# Fitting a minibinder to GTP cyclohydrolase 1

How can a small helical protein cover a surface where aromatic rings and methionines lie beside charged side chains? That is the problem posed by this site on GTP cyclohydrolase 1 from Hydrogenobaculum sp. Nothing here is measured: every structure and outcome is a computed prediction.

Target: MIDKEKIIEGIKLFLEGIGEDITREGIKETPERVAKMWEEFEKERSFDFKLFEEYSNYSEMIIVKDIPFYSMCEHHLLPFFGKAHIAYIPNKKICGLSKLVRTVRAMALKPQVQERLTEEIADIVQKELEPMGVGVVIEAEHLCMSMRGVRSPGHCTVTSSLRGNFLSDIRTKEEFFKLIRQ

Starting 73-residue binder: MSYFERLADGYKRLVDFLKENKKENPDDFAKYGKRMAFMFQVSALLHLGPAIKNKEDAEKLKKLLDDFQEIMN

Here is the predicted structure of the unmutated complex.
Amino acid sequence: MIDKEKIIEGIKLFLEGIGEDITREGIKETPERVAKMWEEFEKERSFDFKLFEEYSNYSEMIIVKDIPFYSMCEHHLLPFFGKAHIAYIPNKKICGLSKLVRTVRAMALKPQVQERLTEEIADIVQKELEPMGVGVVIEAEHLCMSMRGVRSPGHCTVTSSLRGNFLSDIRTKEEFFKLIRQ
Amino acid sequence: MSYFERLADGYKRLVDFLKENKKENPDDFAKYGKRMAFMFQVSALLHLGPAIKNKEDAEKLKKLLDDFQEIMN
């Protein structure tokens, strides 16, 4: 559960710590606005992850690619952002594509690590749809990397999580990565 | 490039990404992207504000904050 009062006080102390006047008009409401936003993130994260919508004999790869996402790196609370790609091969159960998008957003709306975000999405799809396999790829830019000068502008970090026949069948794996690049 | 400049350039690319997503999927942006834009505006202020070394940095930060605000409008 979000403790709104702790968030408000924490943001006030942070702003004071960096030398801001927390009474000035442009910033005096910022602590409460941040706390309210985290309450809304909690609501988005707690939506029902029941993905299944209907039975189908469809047996080919279903893919939603280029899902935009935004998150915050737990190490510095600096942004990382980019695209997520989710695919599965059904075993009777399919879901609406909008639920896959919501799954990405729900898992991103908290302090995160890109590898964990990738695994959590794959875990949910595997659990809820019980598919023949799952593939999740995330490609993102991290502002903490940019500030260190380690990478040129436009860099991205790629992570993947493959389950079932996406992992065991090279043809399925290759088809997935080919479709992402289109 | 300075610490300020490298980080500010990252926020600029984030603004560009948000603008693109707003154009491509306005309903999704109104629901989710707009809130993230606000959080990133706050993030930019909190991380870049202390790193200002000169007037040019301050002007660049102001423009960046204005860009985030425009996206949310």
């Amino acid at each position: 559960m979000i403790d709104k009062e702790k968030i408000i006080e924490g943001i006030k102390l942070f702003l004071e710590g960096i030398g801001e006047d927390i009474t000035r008009e442009g910033i005096k409401e910022t602590p409460e606005r941040v706390a309210k936003m985290w309450e809304e993130f909690e609501k988005e994260r707690s939506f029902d992850f029941k993905l299944f919508e209907e039975y189908s004999n469809y047996s080919e790869m279903i893919i939603v690619k280029d899902i935009p996402f935004y998150s915050m790196c737990e190490h510095h609370l600096l942004p990382f952002f980019g695209k997520a790609h989710i695919a599965y091969i059904p075993n009777k159960k399919i879901c609406g594509l909008s639920k896959l998008v919501r799954t990405v957003r729900a898992m991103a709306l908290k302090p995160q690590v890109q590898e964990r975000l990738t695994e959590e999405i794959a875990d949910i799809v595997q659990k809820e749809l019980e598919p023949m396999g799952v593939g999740v790829v995330i490609e993102a830019e991290h502002l903490c990397m940019s500030m260190r000068g380690v990478r040129s502008p436009g860099h991205c970090t790629v992570t993947s999580s493959l389950r079932g026949n996406f992992l065991s069948d090279i043809r399925t794996k290759e088809e997935f990565f080919k479709l992402i690049r289109q | 490039m300075s610490y300020f400049e490298r980080l500010a350039d990252g926020y600029k690319r984030l603004v560009d990404f948000l603008k693109e997503n707003k154009k491509e999927n306005p309903d999704d942006f109104a629901k989710y992207g707009k809130r993230m834009a606000f959080m990133f505006q706050v993030s930019a202020l909190l991380h870049l504000g202390p790193a200002i070394k000169n007037k040019e940095d301050a002007e660049k930060l102001k423009k960046l904050l204005d860009d985030f605000q425009e996206i949310m409008n």

Every change is made in the binder, and each mutant is compared with the parent sequence, the best design so far.

## 1. L7F, R13L and M36F

L7 rests on target L143 and M147, R13 bonds to target E141 and S146, and M36 meets target F41, Y70 and L109. Do these changes qualify as an improvement?

They don't; predicted binding falls. F36 keeps its neighbours, F7 trades target L143 for L78, and L13 forfeits a salt bridge and hydrogen bond. Those polar losses may matter, but no change is isolated.

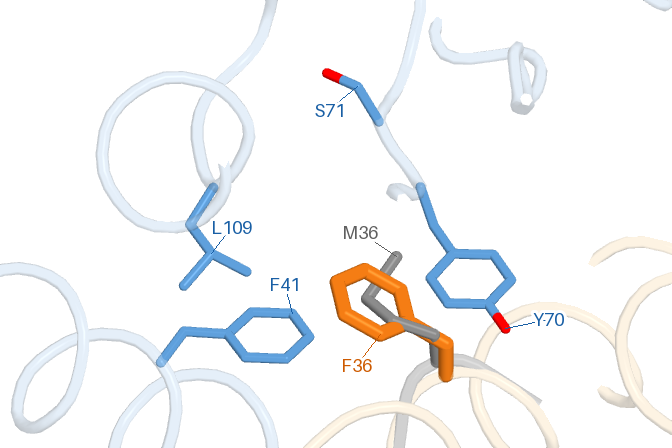
M36F beside target F41, Y70, S71 and L109, with the old side chain gray, the new orange and the target blue. Each close-up shows one of several predicted models, with close polar atoms joined by dashes; only those that persist from model to model count as bonds in the text.

## 2. Y3N

Y3 leans on target M147. Would asparagine mature affinity?

No, predicted affinity stays flat. N3 only grazes M147, suggesting the ring contributes little.

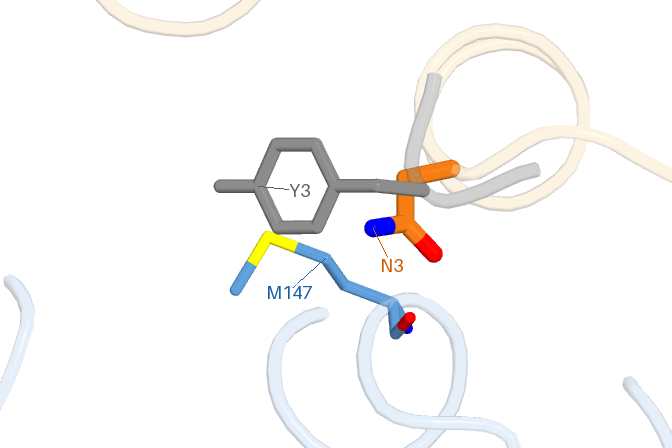
Y3N near target M147.

## 3. L7H

L7 sits against target L143 and M147. Would histidine tighten or loosen the grip?

Loosen it, the prediction says. H7 hydrogen-bonds to the M147 backbone but leaves L143, as F7 does. This greasy patch probably suits leucine better than a ring.

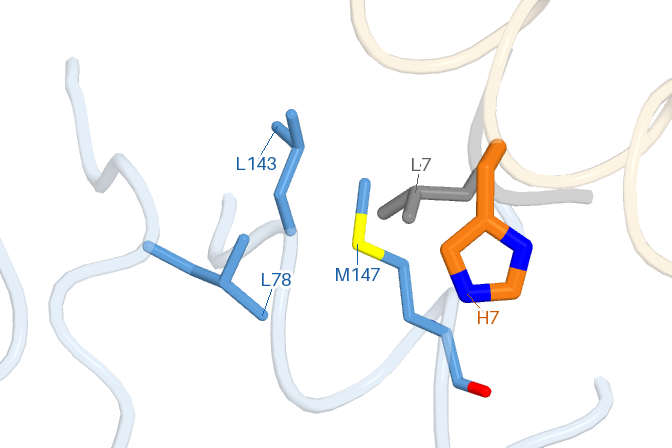
L7H among target L78, L143 and M147.

## 4. R6H

R6 hydrogen-bonds to the backbone of target M147 and touches G149. Is histidine expected to increase affinity?

No change is expected. H6 merely brushes target S146, so arginine's bond seems dispensable.

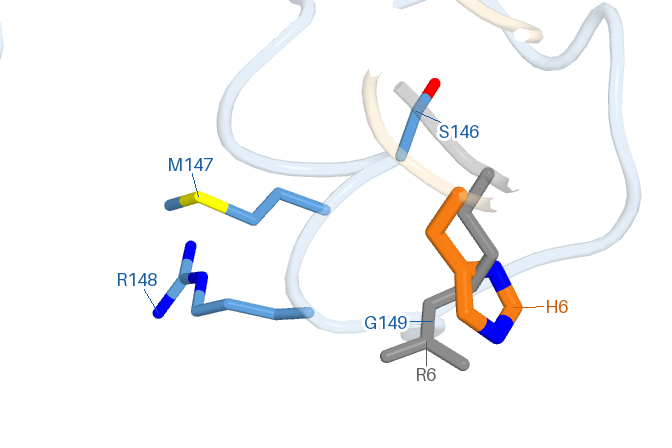
R6H beside target S146, M147, R148 and G149.

## 5. K31R

K31, on the second helix, has no lasting target contact. What does arginine do to complex formation?

It is predicted to favour it, and K31R joins the parent sequence. R31 finds no steady partner either. Binder F38 gains target V34, but does so in the neutral R6H mutant too, so the contacts leave this unexplained.

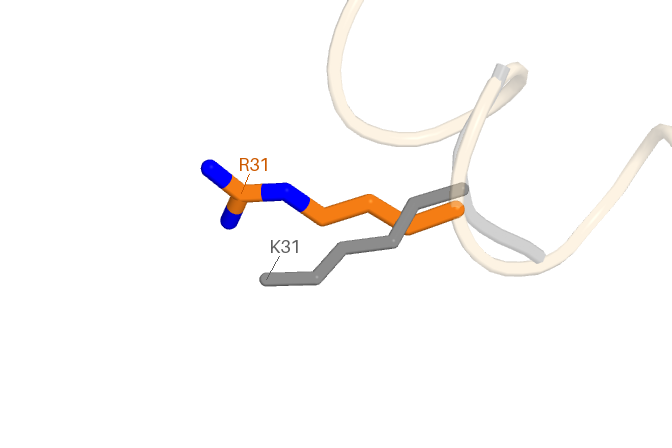
K31R, with no target residue close enough to draw.

## 6. R6L, Y32R and F38D

In this parent, R6 bonds to the backbone of target S146, Y32 meets target E44 and R105, and F38 covers target R33, V34 and M37. Do these changes reduce affinity?

Yes, predicted affinity drops sharply, and the binder cannot be placed reliably. Aspartate against nonpolar residues, or arginine beside target R105, could plausibly be responsible.

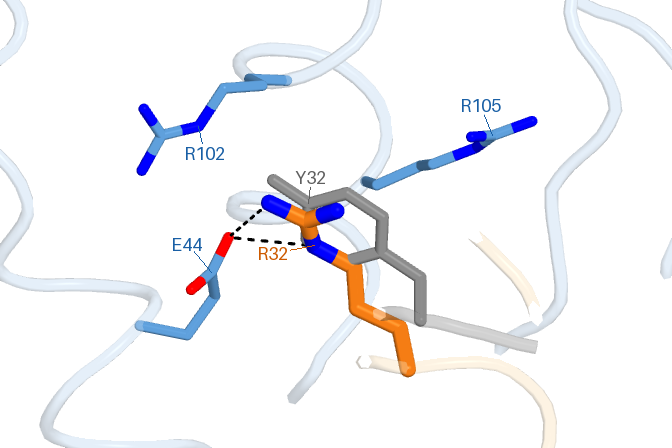
Y32R near target E44, R102 and R105.

## 7. N21D

N21 touches target P68 and hydrogen-bonds to target Y70. Does aspartate earn a place?

It does; predicted binding rises greatly, and N21D is carried forward. D21 keeps both contacts and forms a salt bridge with target R105, displacing binder D28, while binder R31 now pairs with target E44. Adding charge with little change of shape probably lets one residue satisfy both Y70 and R105.

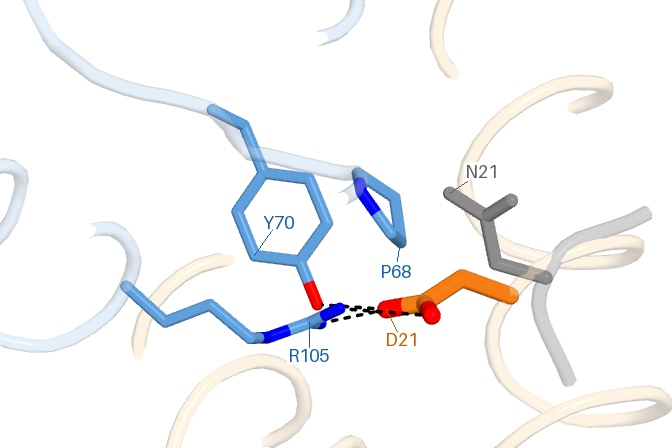
N21D with target P68, Y70 and R105.

## 8. D21M, F29W and F40V

D21 links target Y70 and R105, F29 skims Y70, and F40 spans target Y70, S71, M72 and P79. Would this combination mature affinity?

No, it severely erodes predicted affinity. M21 retains only target P68, W29 has no stable partner, and V40 reaches only Y70. Lost polar bonds and reduced packing may both contribute.

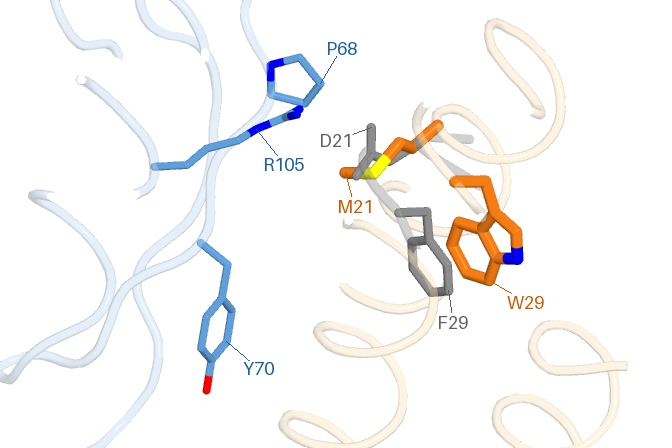
D21M and F29W near target P68, Y70 and R105.

## 9. L18M, M36Q and S43T

L18 touches target Y70, M36 meets target F41, Y70, S71 and M72, and S43 bonds to the backbone of target L77. Tighter or looser?

Neither, by prediction. M18 stays on Y70, Q36 gains a bond to the Y70 backbone, and T43 loses serine's bond. Gain and loss may cancel.

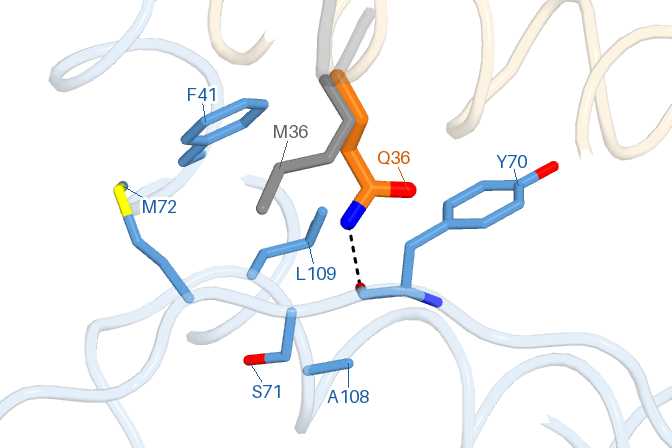
M36Q among target F41, Y70, S71, M72, A108 and L109.

## 10. Y32F

Y32 lies along target R102, R105 and A106. Should removing its hydroxyl increase affinity?

No change is expected. F32 keeps those neighbours and adds target L109, so the hydroxyl appears unnecessary.

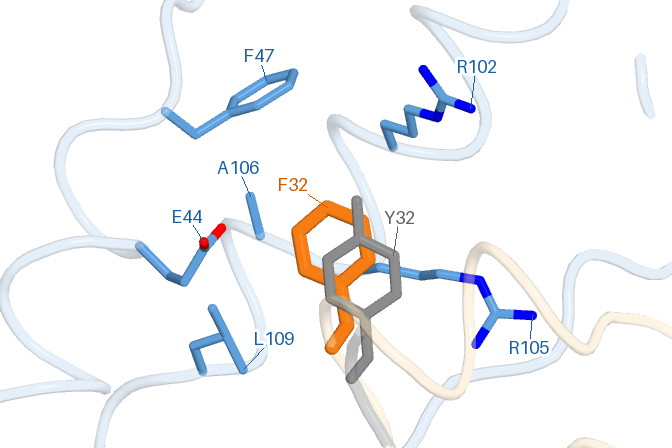
Y32F with target E44, F47, R102, R105, A106 and L109.

## 11. R6N, L18F and M36I

R6 bonds to the backbone of target S146, while L18 and M36 both touch target Y70. How does complex formation respond?

It is predicted to be unaffected. N6 loses the bond, but F18 and I36 stay against Y70, probably preserving enough packing.

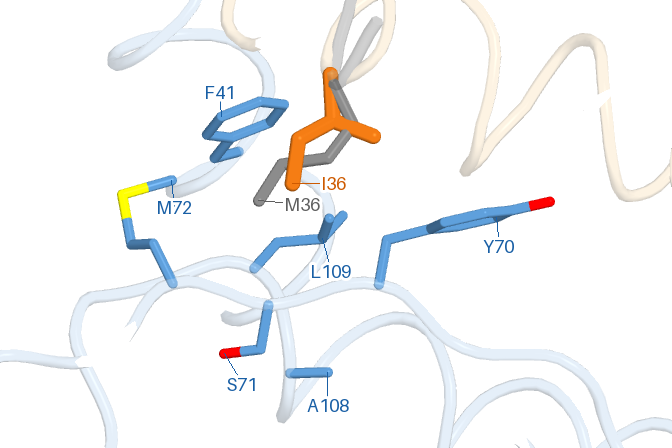
M36I among target F41, Y70, S71, M72, A108 and L109.

## 12. L18M

L18 contacts only target Y70. Does methionine alone reduce affinity?

No, predicted affinity holds. M18 touches the same ring, which apparently accepts several hydrophobic shapes.

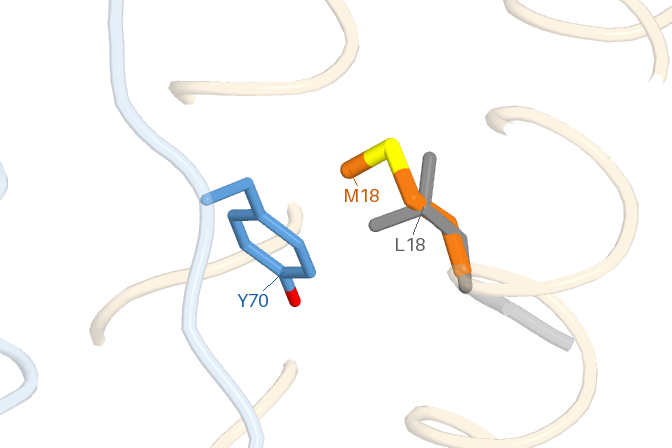
L18M beside target Y70.

## 13. R35G, M36Q and D57E

R35 lies against target M37, E40 and F41, M36 against target F41, Y70, S71 and M72, and D57 has no steady target partner. Does this set qualify as a gain?

It does; predicted binding rises, and all three enter the parent sequence. G35 makes only glancing contact and E57 none that lasts, while Q36 bonds to the backbones of target Y70 and A108. Those bonds may help, but M36Q also appears in a neutral mutant and cannot take sole credit.

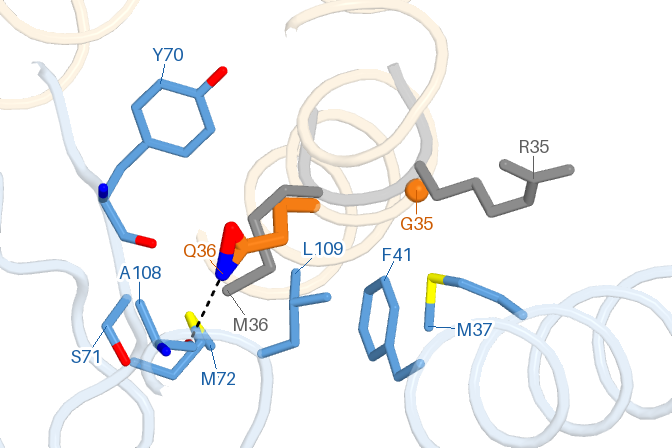
M36Q and R35G near target M37, F41, Y70, S71, M72, A108 and L109.

## 14. H47Y

H47 bonds to the backbone of target H76 and rests on L78. Would tyrosine mature affinity?

No, modelled affinity is level. Y47 keeps both contacts and adds target M147, seemingly to little benefit.

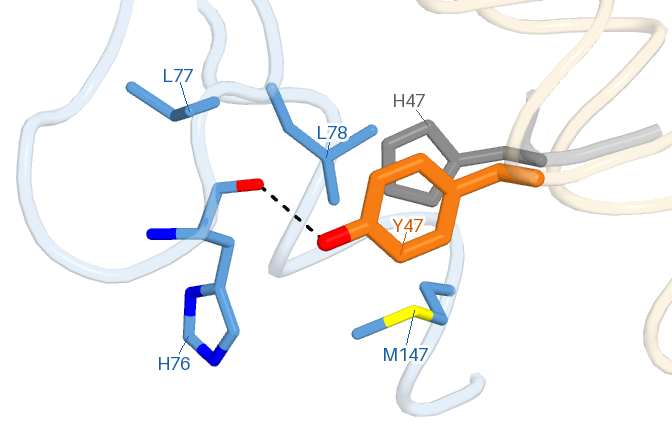
H47Y with target H76, L77, L78 and M147.

## 15. M39L

M39 nestles among target V34, M37, W38 and F41. Would leucine tighten or loosen the grip?

Likely neither, says the prediction. L39 loses V34 but keeps the rest, presumably enough to fill the patch.

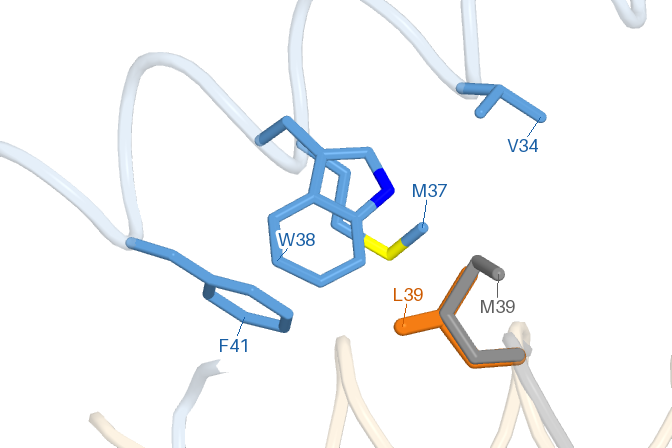
M39L among target V34, M37, W38 and F41.

## What does this target want?

The best design carries N21D, K31R, R35G, M36Q and D57E. Its interface is confidently modelled, and its predicted binding is far better than at the start.

Final binder: MSYFERLADGYKRLVDFLKEDKKENPDDFARYGKGQAFMFQVSALLHLGPAIKNKEEAEKLKKLLDDFQEIMN

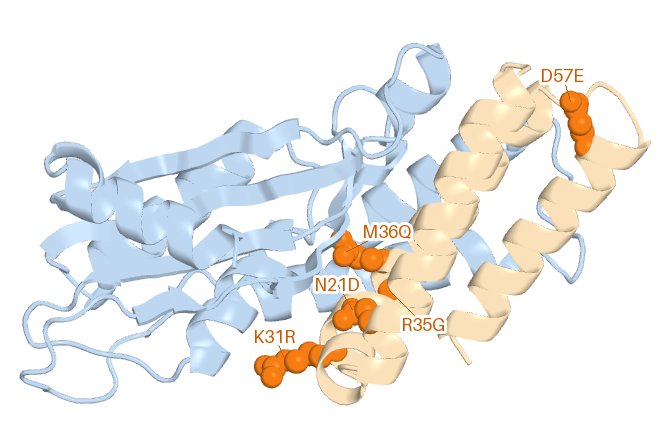
The final complex, target pale blue and binder pale orange, with side chains that differ from the start as orange spheres.

The predictions favour a hydrophobic core with well-placed polar partners. The clearest preferences are binder D21 between target Y70 and R105, leucine at 7 against target L143 and M147, and arginine at 31, which ends up paired with target E44. On less direct evidence, they favour R13 facing target E141, Q36 reaching the target backbone, and aromatic rings at 32, 38 and 40. Binder Y11, L14 and F17 also cover the target's strands but go untested.

Binder positions 3, 6, 18, 39 and 47 tolerate some variation. The predictions argue against rings at 7 and, more tentatively, against removing the charge at 13 or 21, shrinking F40, or putting charges at 32 and 38.